# Mutating a minibinder against a four helix bundle protein

The target was a four helix bundle protein from Bacteroidota.

Target sequence: MQNFKELHIWQESMELVKEIYIITSAYPEAEKFGLVQQMRRAAVSIPSNIAEGAGRNSLLEFKRFLTISISSSNELETQLGISEMMDFIEEDVSKELQHKINILRKRVYSFIKAIDHSTNTISKT

Starting binder: MTAERRHEIIRELQDAHRALAAEARRLYPGGQIPPARIREALQALGLAMVYLAEPEDLDELLDFFDSQ

Folding the sequences together gives this model.
Amino acid sequence: MQNFKELHIWQESMELVKEIYIITSAYPEAEKFGLVQQMRRAAVSIPSNIAEGAGRNSLLEFKRFLTISISSSNELETQLGISEMMDFIEEDVSKELQHKINILRKRVYSFIKAIDHSTNTISKT
Amino acid sequence: MTAERRHEIIRELQDAHRALAAEARRLYPGGQIPPARIREALQALGLAMVYLAEPEDLDELLDFFDSQ
């Protein structure tokens, strides 16, 4: 059992959720049930799946949930790009958040890589 | 912990991981699966590196895992 609250990937993803809620609060009212709702859902999914995977007693299951978190981060990054194209956020804010997503994704991949090195399939990629 | 000291410790962990992986390949050649104790030790060394890494370490760390 891992205490997921002590994981950098969980802590950083929680900060990312906070930043997404802050920036989307300034989006046009017309987006309340559109892009705002979708971005907040994608952002919340990242730490939620990290925590779910950490609660499993299997590192293979942990890897599965980490993969879902990566997928959610790709969705969120796309939505940030859309937000920038629509001028809902400034370019430097978008760039900063995309950089944070990239760092988080690299951390999640490093976890997956460390787990994979313990399996008998690591040399088949 | 200083960045210099962190880099040194990560390198020592990489060296230990390399050494154990090489010994496992020597003892269990031809695609044989090492015992769980060895596989779990390699995993623990990898996770230690992941826990210690700062953002600036991540590219090198991913390269290390890909080279194994």

All structures and binding effects described here were predicted by computation, and none was measured.

## Round 1: Y51S and D66W

Together, Y51S and D66W were predicted to weaken binding greatly relative to the starting design. Binder Tyr51, on helix 2, had hydrogen-bonded to target Gln2 and rested against Leu7 and Phe111, while binder Asp66, on helix 3, had formed a salt bridge with target Lys113. Serine offers little nonpolar surface and tryptophan has no charge, so either could explain why the variant found no reliable placement.

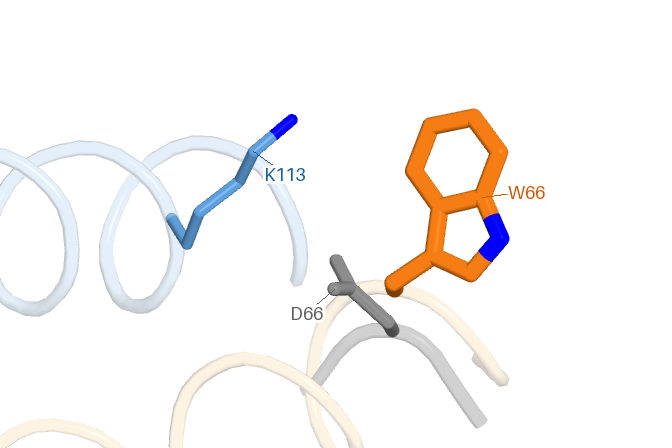
D66W near target Lys113, with the old side chain gray, the new one orange and target residues blue. The close-ups each come from a single predicted structure, whose polar contacts are dashed; only those that persist from model to model count as bonds in the text.

## Round 2: F65Y

F65Y was predicted to destabilize the complex, leaving the starting design as the current lead. On binder helix 3, Phe65 had lain against target Ser110, Lys113, Ala114 and His117. Tyrosine lost the Ser110 contact and a backbone hydrogen bond to His117, although binder Leu42 gained contact with target Ile122. Accommodating the extra hydroxyl may have shifted the ring.

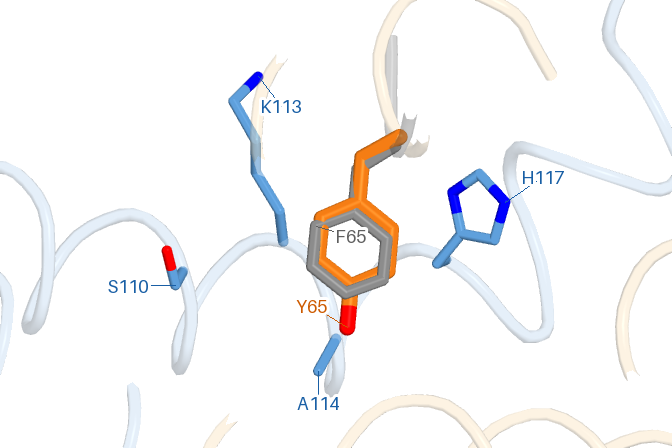
F65Y beside target Ser110, Lys113, Ala114 and His117.

## Round 3: E54A and L58G

The pair E54A and L58G was predicted to diminish binding sharply. Binder Glu54, in a loop, had only grazed target Arg107, whereas Leu58 on binder helix 3 had nestled against target Lys106 and Arg107. No dependable complex emerged. Glycine removes the side chain and loosens helices, making L58G the likelier cause, though it was not tested alone.

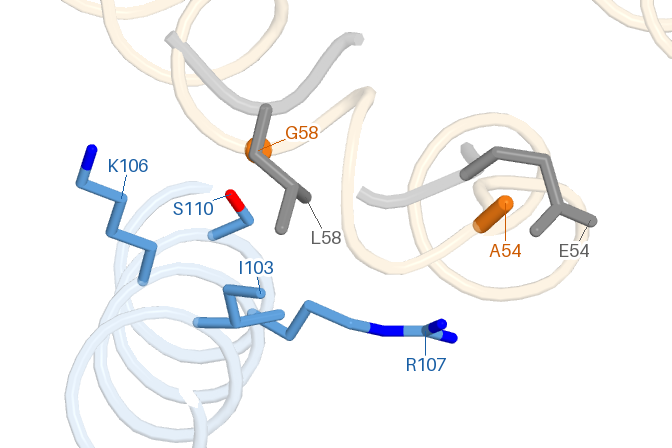
L58G and E54A with target Ile103, Lys106, Arg107 and Ser110.

## Round 4: L58Q and F65L

Combining L58Q with F65L was predicted to destabilize the complex severely, and the binder's position became uncertain. Glutamine put a polar group where binder Leu58 had probably met the hydrocarbon stems of target Lys106 and Arg107, while leucine replaced the broad ring of binder Phe65. Either could have spoiled the fit of helix 3.

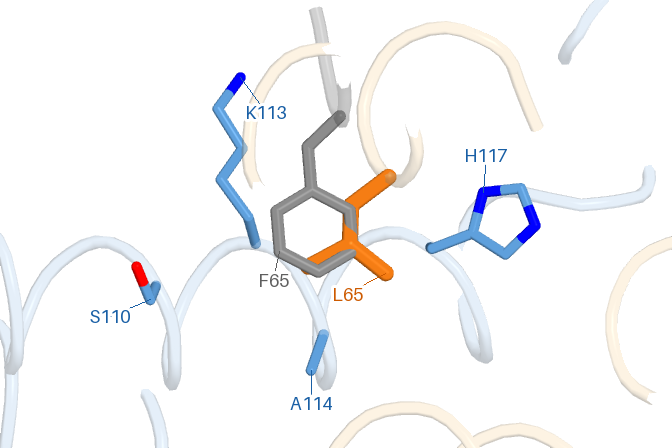
F65L with target Ser110, Lys113, Ala114 and His117.

## Round 5: R5E, E12R, P34G and Y51M

R5E, E12R, P34G and Y51M were predicted to strengthen binding, and all four entered the current lead. The first three positions had no persistent target contact before or after. Binder Met51 gave up tyrosine's hydrogen bond to target Gln2 but still met Leu7 and Phe111, nonpolar partners suited to its flexible, oily chain. Binder Leu42 and Leu47 also gained contacts with target Ser118 and Leu59, respectively. No single mutation could be credited.

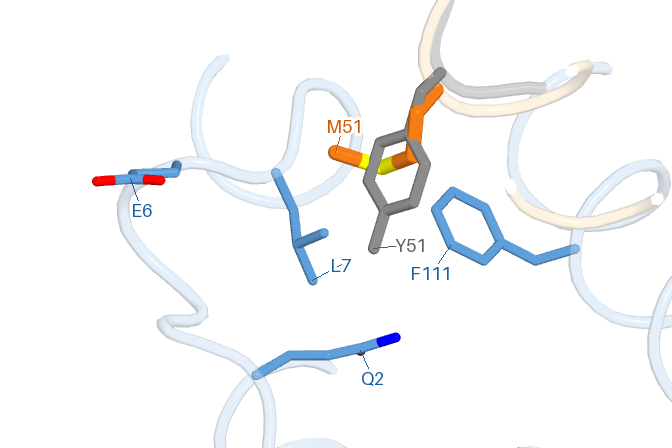
Y51M among target Gln2, Glu6, Leu7 and Phe111.

## Round 6: L47I and D66L

L47I with D66L was predicted to weaken binding, so neither was kept. On binder helix 2, Leu47 had reached target Leu59, Phe111 and Ala114; isoleucine, which branches nearer the backbone, retained only Leu59. Binder Leu66 merely brushed target Lys113, where aspartate had made a salt bridge. Both shape and charge may have mattered.

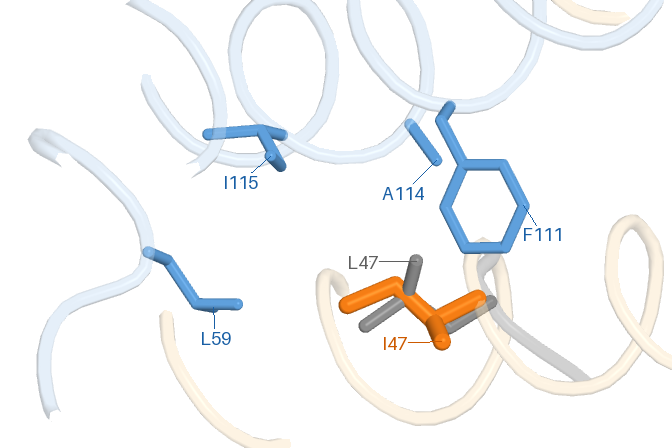
L47I near target Leu59, Phe111, Ala114 and Ile115.

## Round 7: L42H, A53I, L58P and F65L

As a set, L42H, A53I, L58P and F65L were predicted to diminish binding drastically, and no credible bound arrangement remained. Binder Leu42 had touched target Ser118, and the backbone of binder Ala53 had hydrogen-bonded to target Arg107. Proline at 58 may have distorted helix 3, which also lost its Phe65 ring, but the effects could not be separated.

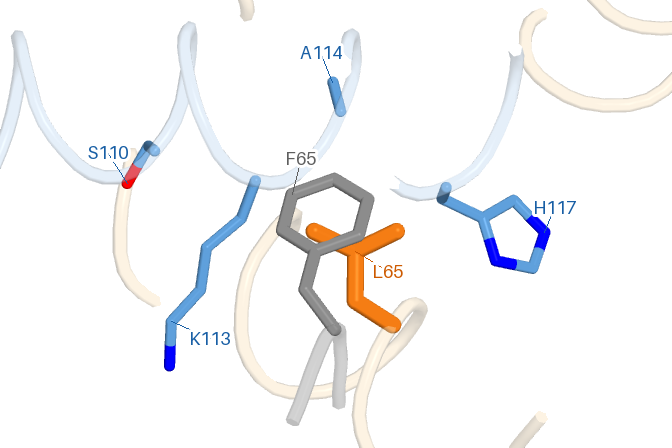
F65L alongside target Ser110, Lys113, Ala114 and His117.

## Round 8: P55D and E60D

P55D and E60D were predicted to stabilize the complex and were carried forward. At the start of binder helix 3, Asp55 preserved proline's contact with target Ile103 and added a salt bridge to Arg107. That pairing plausibly outweighed both the nearby negative charge of target Glu12 and the loss of the backbone hydrogen bond from binder Phe65 to target His117. Position 60 made no lasting target contact, though an indirect contribution remained possible.

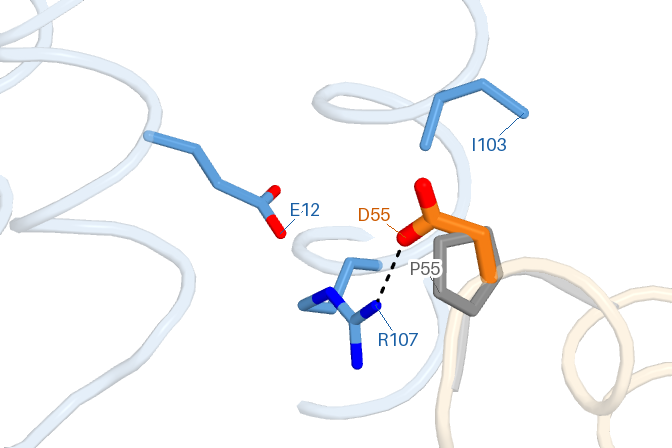
P55D with target Glu12, Ile103 and Arg107.

## Round 9: Q32D and I33S

Q32D and I33S were predicted to leave binding essentially unchanged, and the current lead stood. Neither binder loop position engaged the target consistently before or after, which probably explains why a new charge and a smaller polar side chain were tolerated.

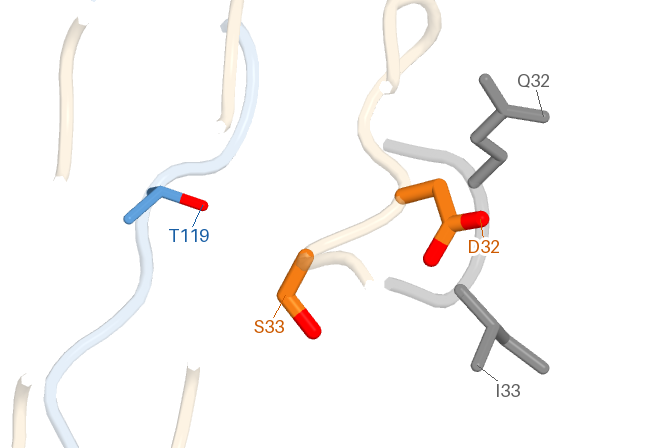
I33S and Q32D near target Thr119, with the old binder laid onto the new pose.

## Round 10: G46V and E54W

Introducing G46V and E54W was predicted to destabilize the complex greatly. Gly46 on binder helix 2 had skimmed target Ala114, and binder Glu54 had lightly touched target His8 and Arg107. The variant could not be placed reliably. Such faint contacts hardly explain the result, though the added bulk may have lacked room.

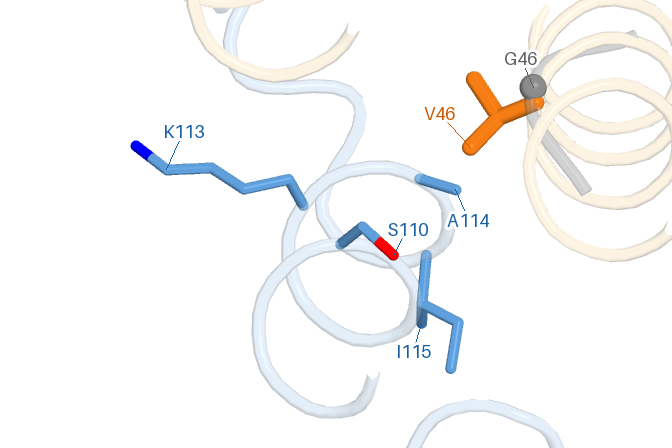
G46V, overlaid on the earlier pose, with target Ser110, Lys113, Ala114 and Ile115.

## Round 11: R25L, I33Q, R39I and L62K

R25L, I33Q, R39I and L62K were predicted to weaken binding severely. On binder helix 3, Leu62 had sat against target Lys106, Tyr109 and Ser110; lysine scarcely reached Tyr109, and the bridge from binder Asp66 to target Lys113 disappeared. A positive charge was probably unwelcome among these target lysines. Meanwhile, binder position 25 moved from target Thr121 to Thr125, position 39 traded a faint touch on target His117 for packing against Ile122, and position 33 still had no regular partner.

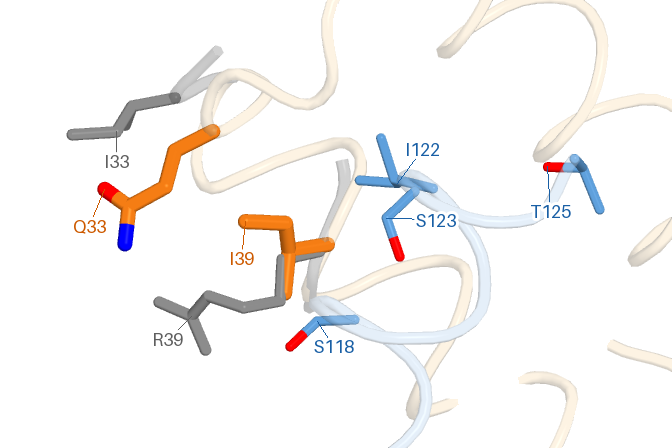
R39I and I33Q with target Ser118, Ile122, Ser123 and Thr125.

## Round 12: I33V and Q43N

I33V plus Q43N was predicted to diminish binding. Gln43 on binder helix 2 had leaned on target Leu59 and Ile115 and hydrogen-bonded to the latter's backbone. Asparagine, one carbon shorter, made only glancing contacts and lost that bond, suggesting that reach mattered. Binder Val33 just grazed target Ile122.

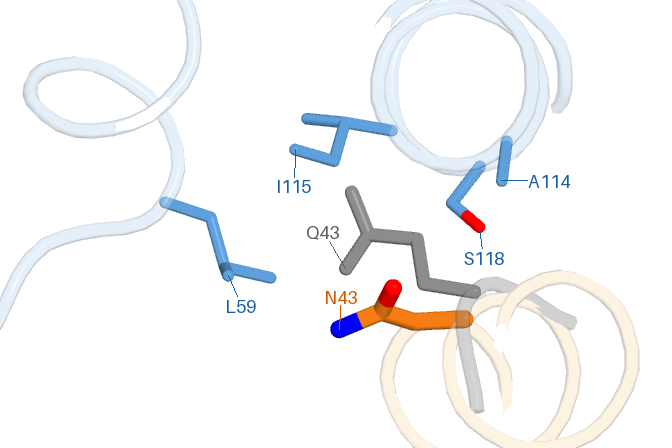
Q43N beside target Leu59, Ala114, Ile115 and Ser118.

## Round 13: A53W and D55Q

A53W and D55Q were predicted to weaken binding drastically, leaving no well-defined complex. Both binder positions had held target Arg107, Ala53 through its backbone and Asp55 through its charge. Neutral glutamine cannot form a salt bridge, and tryptophan may have crowded the loop.

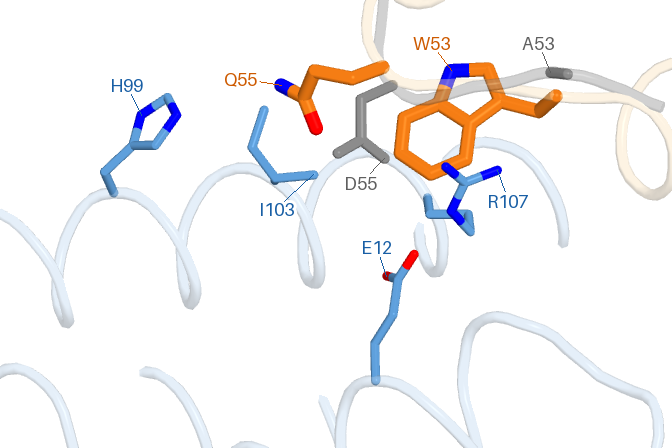
D55Q and A53W, overlaid on the earlier pose, with target Glu12, His99, Ile103 and Arg107.

## Round 14: L58W

On its own, L58W was predicted to destabilize the complex severely. The binder no longer docked convincingly, suggesting that leucine's place against target Lys106 and Arg107 could not take a large, rigid ring. Alongside the glycine, glutamine and proline variants, this pointed to a need for a medium-sized, helix-friendly hydrophobic residue.

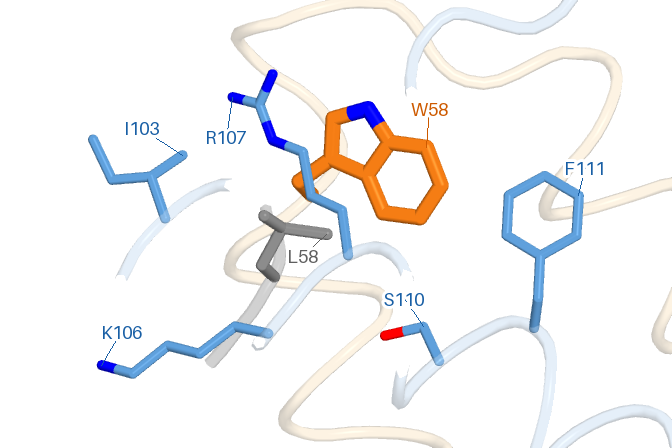
L58W among target Ile103, Lys106, Arg107, Ser110 and Phe111.

## Round 15: I33F, E54I, D55G and L61N

The combination of I33F, E54I, D55G and L61N was predicted to diminish binding greatly, and its bound position was unresolved. Glycine removed the charge that had paired binder Asp55 with target Arg107. Binder Leu61 had only brushed target Ser110, but asparagine there might have unsettled helix 3. The two loop mutations could also have contributed.

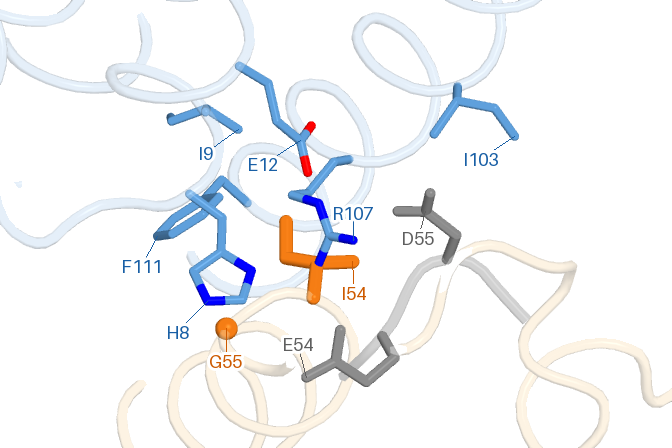
D55G and E54I, overlaid on the earlier pose, with target residues including His8, Glu12, Ile103 and Arg107.

## Round 16: V50A

V50A alone was predicted to boost binding and joined the current lead. On binder helix 2, alanine met target Ser110 and Phe111 just as valine had, while binder Met51 lost contact with target Leu7. The contacts did not explain the gain; alanine's smaller size or stronger preference for helices may have helped.

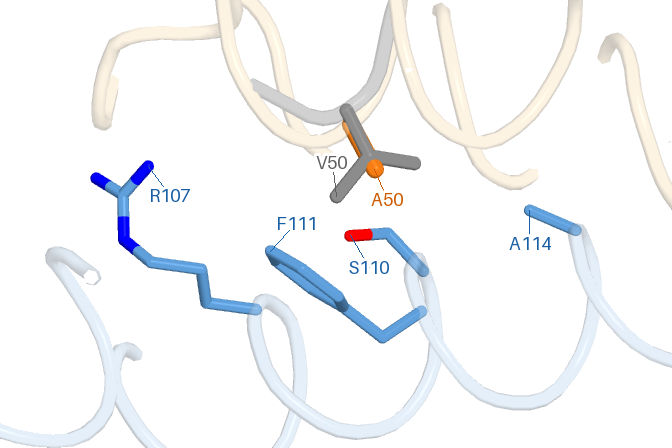
V50A near target Arg107, Ser110, Phe111 and Ala114.

## Round 17: Q43F, D55T, L61H and F65W

Q43F, D55T, L61H and F65W were predicted to weaken binding sharply and were discarded. The variant had no trustworthy placement. It lacked the side chains that had bonded to target Ile115 and paired with the charge of Arg107, and new rings at binder positions 43, 61 and 65 may have crowded the interface.

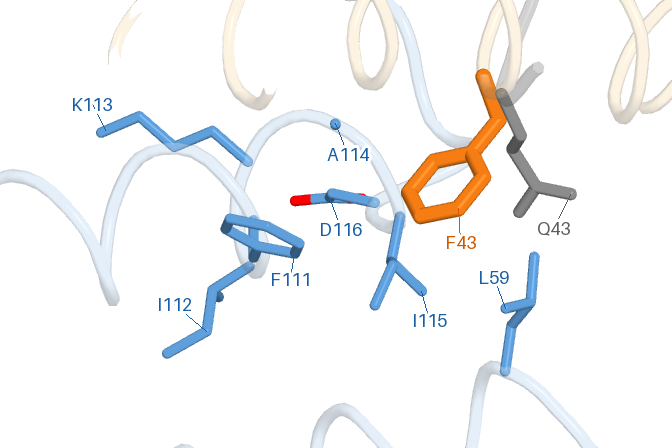
Q43F, overlaid on the earlier pose, with target residues including Leu59, Phe111, Ala114 and Ile115.

## The resulting design and what the target favors

The best design came from round 16 and carried R5E, E12R, P34G, V50A, Y51M, P55D and E60D. Together, these were predicted to strengthen binding greatly over the start.

Final sequence: MTAEERHEIIRRLQDAHRALAAEARRLYPGGQIGPARIREALQALGLAMAMLAEDEDLDDLLDFFDSQ

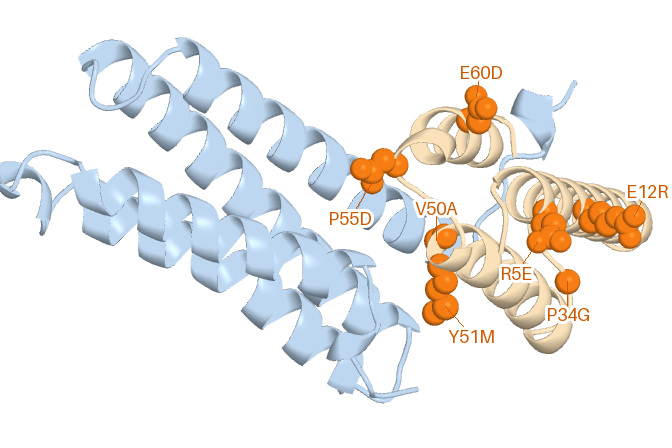
The final complex, with the target pale blue, the binder pale orange and side chains that differ from the start as orange spheres.

Binder helices 2 and 3 carried most of the modelled interface. On helix 3, the predictions favored aspartates at 55, 59 and 66, facing target Arg107, Lys106 and Lys113, respectively. Between them, binder Leu58, Leu62 and Phe65 supplied nonpolar packing along the target from Lys106 to Ala114. On helix 2, they favored glutamine at 43 to reach the backbone of target Ile115, and leucine at 47, a small alanine at 50 and methionine at 51 around target Phe111. In the connecting loop, the backbone of binder Ala53 held target Arg107.

The clearest things to avoid, each tested alone, were tryptophan at 58 and tyrosine at 65. With less certainty, combined mutations argued against removing the negative charge at 55 or 66, placing a positive one at 62, shortening residue 43, or adding bulk at 46, 53 or 54.